Side-chain edits to a minibinder against an actinomycete CdiI domain protein

The surface covered by this binder combined helices and loops, with an exposed tryptophan, a stretch of leucine, proline and isoleucine side chains, and several acidic residues. It belonged to a CdiI immunity protein domain-containing protein from Actinomycetes. All structures and outcomes here were computed, and none was measured in a lab.

Target sequence: MNPRLVEIIDALLDAVQRFPQDLNWQPYYEDEQELVGDLRDHAERVGRGDGSRLPELKFELLPTGDLNEIAISSGWGELYLVLANEFDELTPGMTPRPPEPASR

Starting binder sequence: MSEKDKEIEAFLKSFRNSFWKFQLNFKKSIANLEEKKKKELRKKYEKIKEIFDKIFLEKAALLKQ

Backbone model:
């Protein structure tokens, strides 16, 4: 597993925790705790070589994805764009998969 | 990766970047509008997003079989 993937997810997590987040432009994450928890799960999985949820993260990083909406409306959209393009470069040919509904 | 695949990926990156700039400018441009106008424009924004998403994913599908 490319270690840059974990670094990308950690940067997303840092951005989310650094600023108040505007969640009004997407319906998937109901609060910041769900957002942070989901990114932590992604980081933990990738850190142990578990790529099973990477297609879900790729979906969230799409131009219509929930992370794209949050990043733009919360003021870190330029950082998001760099990270999303890098993620795509590291996951060539991966088909995005919609995540499971937000639930515990 | 073929030259065609590289051209498709370059297009997708450029297309995403252009749409991202639109999204940023759109959200900034409506920030100071009245709530009724924000709601109207947001509905149109969601329809534009759906069209962009469809085009983006259809083009991306050409990279993998």
């Amino acid at each position: 597993m490319n270690p840059r993937l974990v670094e990308i997810i950690d940067a997303l997590l840092d951005a989310v925790q650094r600023f108040p987040q505007d969640l009004n432009w997407q319906p998937y994450y109901e609060d910041e705790q769900e957002l942070v928890g989901d990114l932590r799960d992604h980081a933990e999985r990738v850190g142990r070589g578990d790529g099973s949820r990477l297609p879900e993260l790729k979906f969230e990083l799409l131009p219509t994805g929930d992370l794209n909406e949050i990043a733009i409306s919360s003021g870190w959209g330029e950082l998001y764009l760099v990270l999303a393009n890098e993620f795509d470069e590291l996951t060539p040919g991966m088909t995005p998969r919609p995540p499971e509904p937000a639930s515990r | 990766m073929s030259e065609k695949d590289k051209e498709i990926e370059a297009f997708l990156k450029s297309f995403r970047n252009s749409f991202w700039k639109f999204q940023l400018n759109f959200k900034k441009s409506i920030a100071n509008l009245e709530e009724k106008k924000k709601k109207e424009l947001r509905k149109k924004y969601e329809k534009i997003k759906e069209i962009f998403d469809k085009i983006f994913l259809e083009k991306a599908a050409l990279l993998k079989q």

The 65-residue minibinder met the target with two helices. Each variant carried one edit to the running best, initially the starting design, and was compared with it.

Leu63 to Ile, in the loop near the binder's C-terminus, left the ranking about where it was. Neither side chain kept a consistent contact with the target, so moving the branch point probably changed little at the interface. Leu63 stayed.

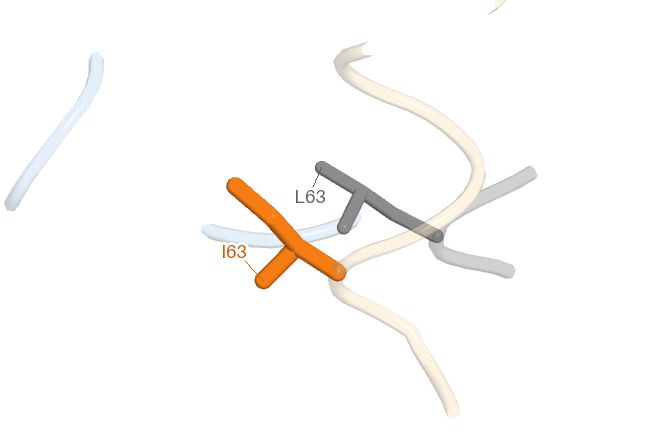
Binder Leu63 to Ile, with the old side chain gray and the new one orange; target residues, blue in close-ups, were too distant to draw here. The close-ups each come from a single predicted structure, whose polar contacts are dashed; the discussion ignores those that don't recur across predictions.

Gln23 to Ser, on the first helix, scored about level with the running best. Glutamine had hydrogen-bonded to the target's Asn68 and Pro63 backbone while resting against Ile72. The shorter serine only grazed Asn68, Glu69 and Ile72, and binder Phe19 gained a contact with target Thr64. Those hydrogen bonds seemed dispensable when the replacement was small and polar. Gln23 was retained.

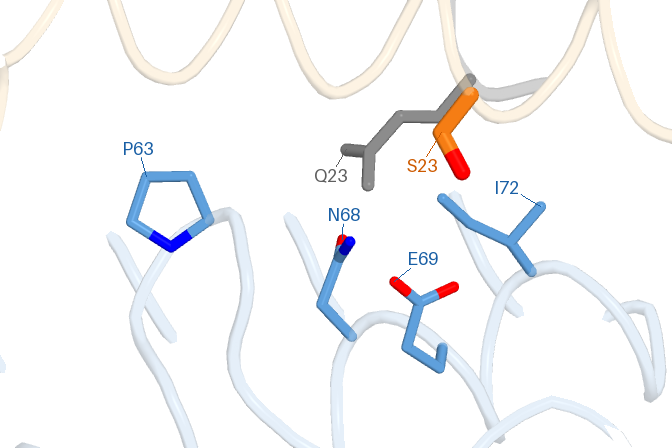
Binder Gln23 to Ser, with target Pro63, Asn68, Glu69 and Ile72.

With Phe56 to Trp, on the second helix, predicted affinity rose. Both rings lay against the target's Leu62 and Pro63, and the larger indole may have covered that hydrophobic stretch of loop more fully. The gain came even though binder Lys49 stopped packing against target Glu69. This variant became the running best.

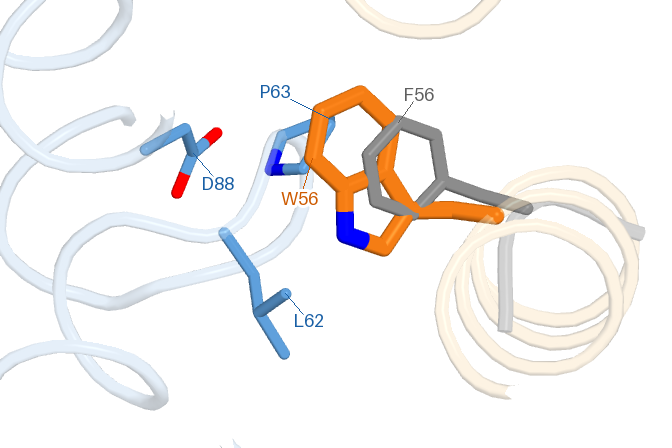
Binder Phe56 to Trp, beside target Leu62, Pro63 and Asp88.

Phe26 to Ile, on the first helix, ranked lower and was dropped. The phenyl ring had leaned on the target's Trp25, whereas isoleucine made no lasting contact with the target. Both are hydrophobic, but the shorter, branched side chain apparently lacked the reach to meet the tryptophan.

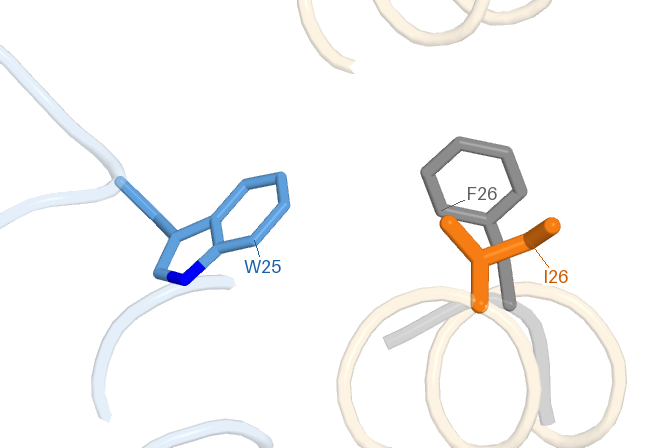
Binder Phe26 to Ile, next to target Trp25.

Trp20 to Phe, also on the first helix, came out ahead in the prediction. Phenylalanine kept the contacts with target Ile72, Gly77, Glu78 and Leu81 but, lacking the indole NH, gave up a hydrogen bond to the Gly77 backbone. Binder Gln23 also lost its bond to the target's Pro63 backbone. The contacts alone did not explain the gain, though a smaller ring may have fitted more comfortably. Phe20 was carried forward with Trp56.

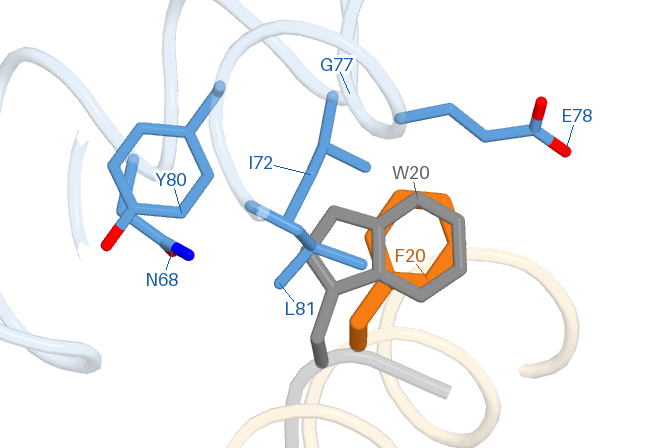
Binder Trp20 to Phe, among target residues including Ile72, Gly77, Glu78 and Leu81.

One helical turn along, Leu24 to Tyr made no real difference to the ranking. Either residue only brushed the target's Ile72, suggesting a position on the rim where a larger ring had little to cover. A new contact between binder Lys64 and target Gly93 brought no evident benefit, and Leu24 remained.

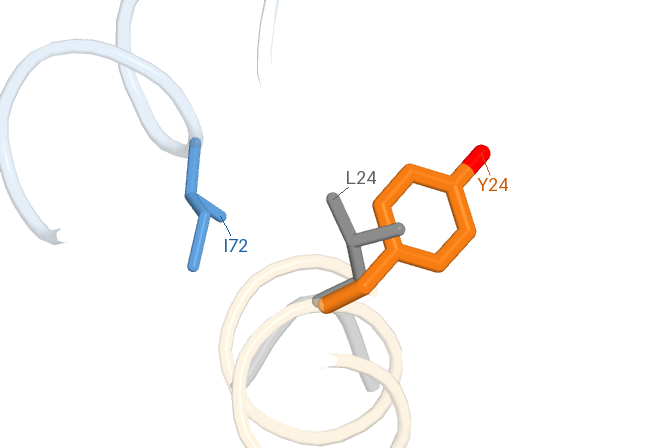
Binder Leu24 to Tyr, near target Ile72.

Predicted affinity fell sharply with Gln23 to Leu. In the running best, this glutamine hydrogen-bonded to target Asn68 and Glu69. Leucine kept only the contact with Ile72, while binder Lys27 gained a hydrogen bond to target Ser73. Since serine had been tolerated, lost bonds were probably not the whole cause. More likely, a bulky nonpolar group sat poorly against polar atoms that needed water or a bonding partner. The edit was discarded.

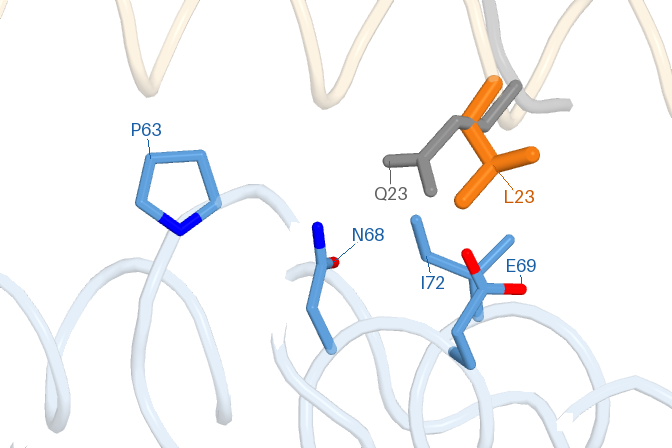
Binder Gln23 to Leu, with target Pro63, Asn68, Glu69 and Ile72.

Lys27 to Glu, a charge reversal on the first helix, scored far below the running best. Lysine had lain along the target's Trp25 and formed a salt bridge with Glu69. The variant could not be placed reliably on the target, so its contacts were unknown. Repulsion between the new carboxylate and Glu69 was a plausible cause, and Lys27 stayed.

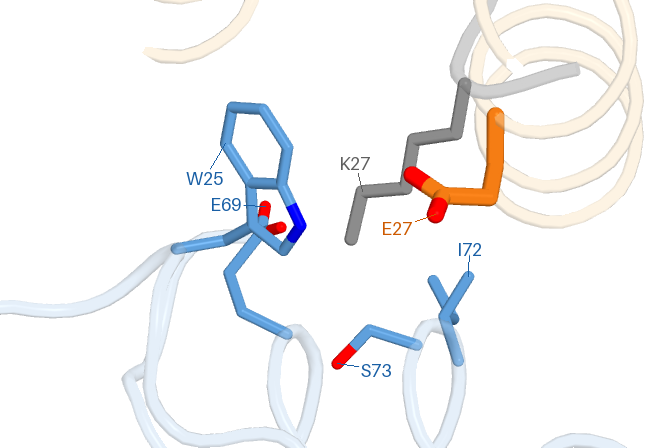
Binder Lys27 to Glu, with target Trp25, Glu69, Ile72 and Ser73.

On the second helix, Tyr45 to Arg ranked much lower. Tyrosine had touched target Trp25 and Glu69 and hydrogen-bonded to the latter. Arginine still met Trp25 and made a salt bridge with Glu69, but binder Lys27 lost its own bridge to that glutamate. New contacts from binder Arg16 to target Tyr80 and from Lys27 to target Ser73 did not compensate. The added charge seemed a poor substitute for the ring's packing, and Tyr45 was kept.

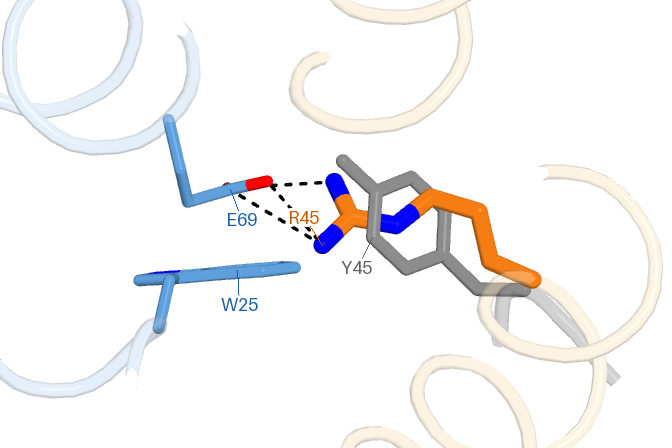
Binder Tyr45 to Arg, beside target Trp25 and Glu69.

Asp53 to Glu, further along the second helix, raised predicted affinity by a large margin. Both acids touched and hydrogen-bonded to the target's Thr64, and the only added contact was between binder Leu57 and target Leu62. An extra methylene may have let the carboxylate reach Thr64 with less strain, although so small a change in contacts hardly accounted for the size of the effect. Glu53 joined Phe20 and Trp56 in the running best.

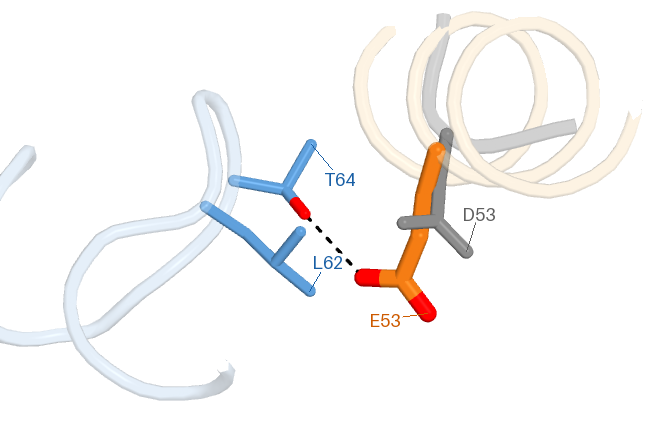
Binder Asp53 to Glu, with target Leu62 and Thr64.

Gln23 to Met came out behind in the prediction and was not kept. Methionine lay against target Asn68, Glu69 and Ile72 without glutamine's hydrogen bonds to the first two. Binder Phe20 also lost touch with target Glu78, and binder Glu46 came near the like-charged target Glu69. As with leucine, a sizeable nonpolar side chain appeared ill suited to this polar spot.

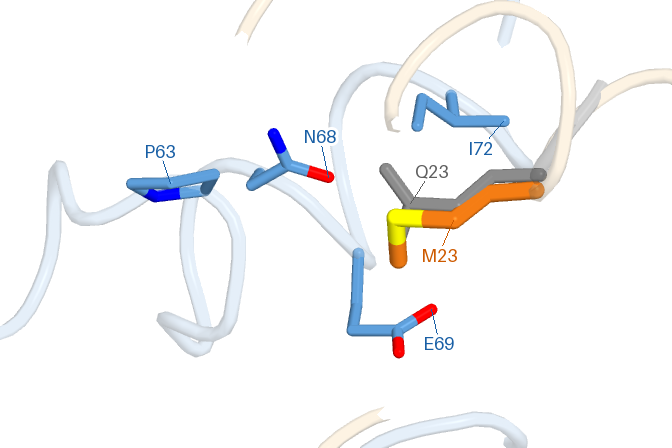
Binder Gln23 to Met, with target Pro63, Asn68, Glu69 and Ile72.

Trp56 to Tyr scored below the running best. Tyrosine preserved the contacts with target Leu62 and Pro63 and added a hydrogen bond to Asp88, while binder Leu57 reached target Pro96. Tryptophan had now outranked two smaller aromatics, which suggested that broad ring surface mattered more here than an extra hydrogen bond. Trp56 stayed.

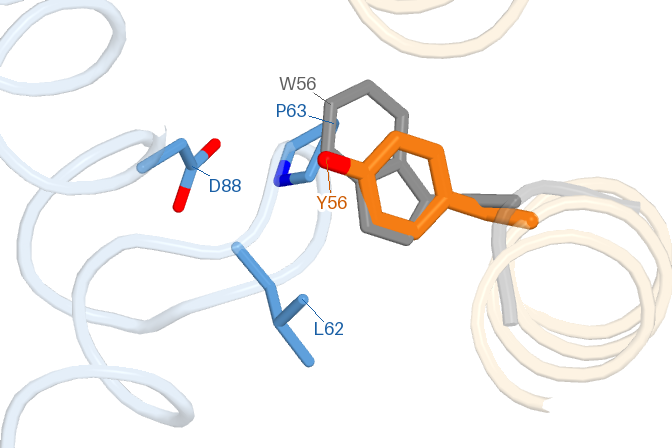
Binder Trp56 to Tyr, beside target Leu62, Pro63 and Asp88.

Arg16 to Glu, on the first helix, sent predicted affinity steeply down. Arginine had stretched across target Pro63, Leu81 and Ala84, hydrogen-bonded to Asn85 and the Leu61 backbone, and formed a salt bridge with Asp88. Glutamate held on to Pro63 alone and put a negative charge near Asp88, probably adding repulsion to the loss of an anchor. Other contacts shifted too: binder Lys13 paired with Asp88, while binder Phe19, Phe20 and Arg42 each lost an interaction. Arg16 was retained.

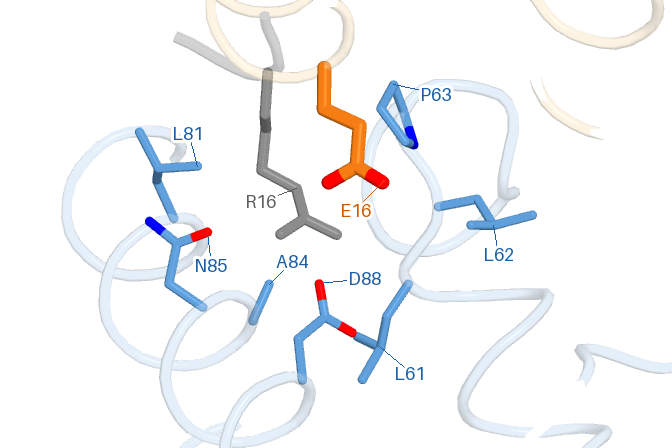
Binder Arg16 to Glu, among target residues including Leu61, Pro63, Leu81, Asn85 and Asp88.

Arg42 to Gly, on the second helix, ranked lower. Arginine had rested on the target's Trp25 and hydrogen-bonded to the Asn24 backbone, whereas glycine scarcely reached Trp25. Binder Gln23 lost its bond to target Glu69, and binder Lys27 gained one to target Ser73. Removing the side chain likely left the tryptophan less covered, and glycine may also have loosened the helix. The edit was set aside.

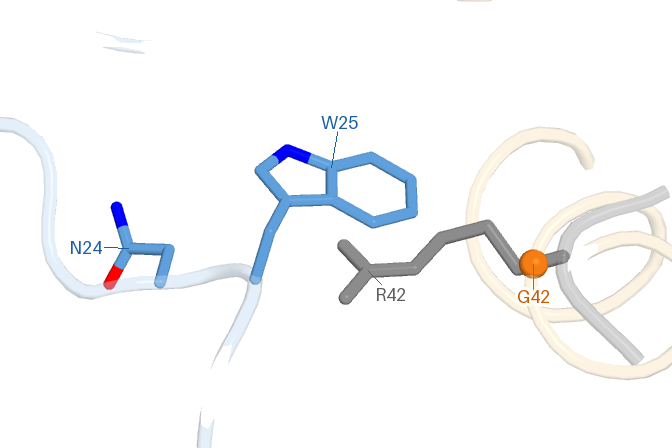
Binder Arg42 to Gly, next to target Asn24 and Trp25.

Glu9 to Leu, early in the first helix, scored above the running best. Glutamate had no persistent partner, while leucine settled against the target's Asp88. Binder Leu63 also met target Pro92, though binder Phe19, Gln23 and Leu57 each gave up an interaction. The benefit could have come from the new packing, from removing a negative charge near target Asp88 and Glu89, or from both. Leu9 was carried forward.

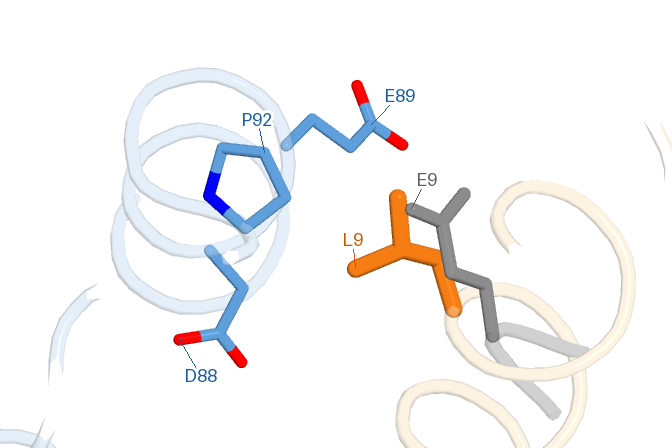
Binder Glu9 to Leu, with target Asp88, Glu89 and Pro92.

Leu24 to Val left predicted affinity essentially unchanged. Valine, like leucine, made only glancing contact with the target's Ile72. With both a larger and a smaller replacement tolerated, this position seemed to contribute little, and Leu24 stayed.

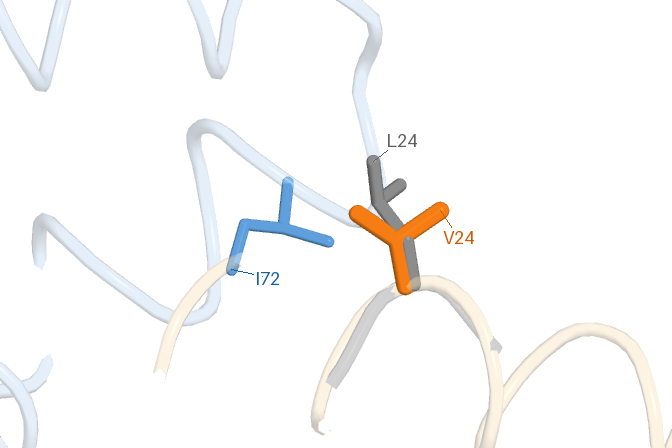
Binder Leu24 to Val, near target Ile72.

Tyr45 to Arg, now in a binder carrying Glu53 and Leu9, came out behind in the prediction. Arginine again kept the contact with target Trp25 and replaced tyrosine's packing and hydrogen bond at Glu69 with a salt bridge. Binder Phe19 regained target Thr64, and binder Gln23 its bond to Glu69. This time binder Lys27 lost no salt bridge, so the missing ring was the likelier cause common to both results. Tyr45 remained.

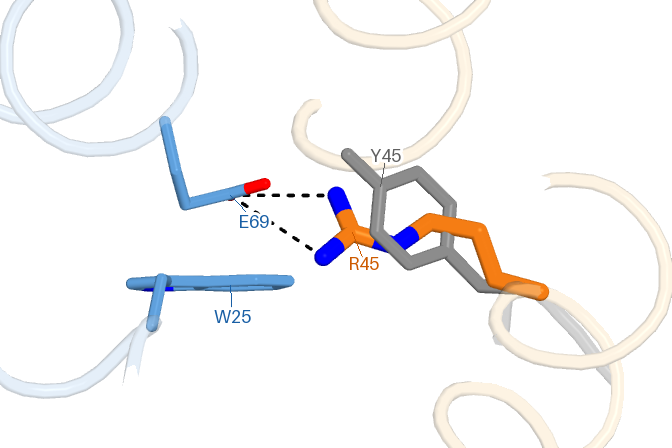
Binder Tyr45 to Arg, with target Trp25 and Glu69.

The best design overall combined Glu9 to Leu, Trp20 to Phe, Asp53 to Glu and Phe56 to Trp. It ranked far higher than the start, and its interface was predicted with confidence.

Final binder sequence: MSEKDKEILAFLKSFRNSFFKFQLNFKKSIANLEEKKKKELRKKYEKIKEIFEKIWLEKAALLKQ

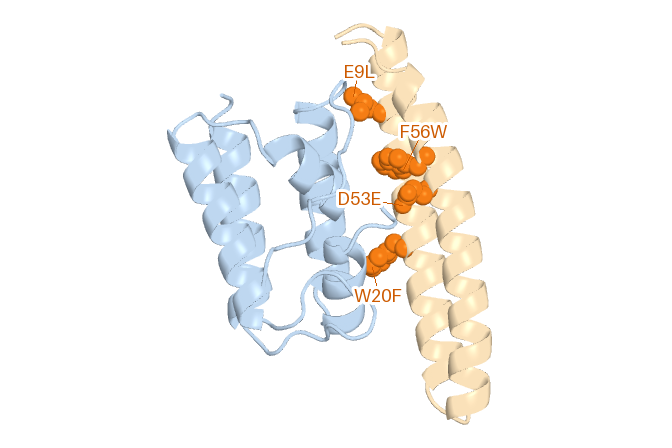
The whole final complex, with the target pale blue, the binder pale orange and the side chains that differ from the start as orange spheres.

Taken together, the predictions favored positive charges facing the target's acids, with binder Arg16 at target Asp88 and binder Lys27 at target Glu69. Around the target's Trp25 they favored long or aromatic side chains, supplied by binder Phe26, Arg42 and Tyr45. Along the target loop from Leu62 to Thr64 they preferred a broad tryptophan at binder position 56 and the longer acid, glutamate, at 53. Phenylalanine suited binder position 20 better than tryptophan, leucine suited 9 better than glutamate, and 23 did best with a polar residue, either glutamine or serine. Binder positions 24 and 63 were indifferent to the replacements tried.

The predictions argued against acids at binder positions 16 and 27, bulky nonpolar residues at 23, and trimming the side chains at 26, 42 or 56. They also disfavored trading a well-placed aromatic surface for a new salt bridge or hydrogen bond, as happened with arginine at 45 and tyrosine at 56.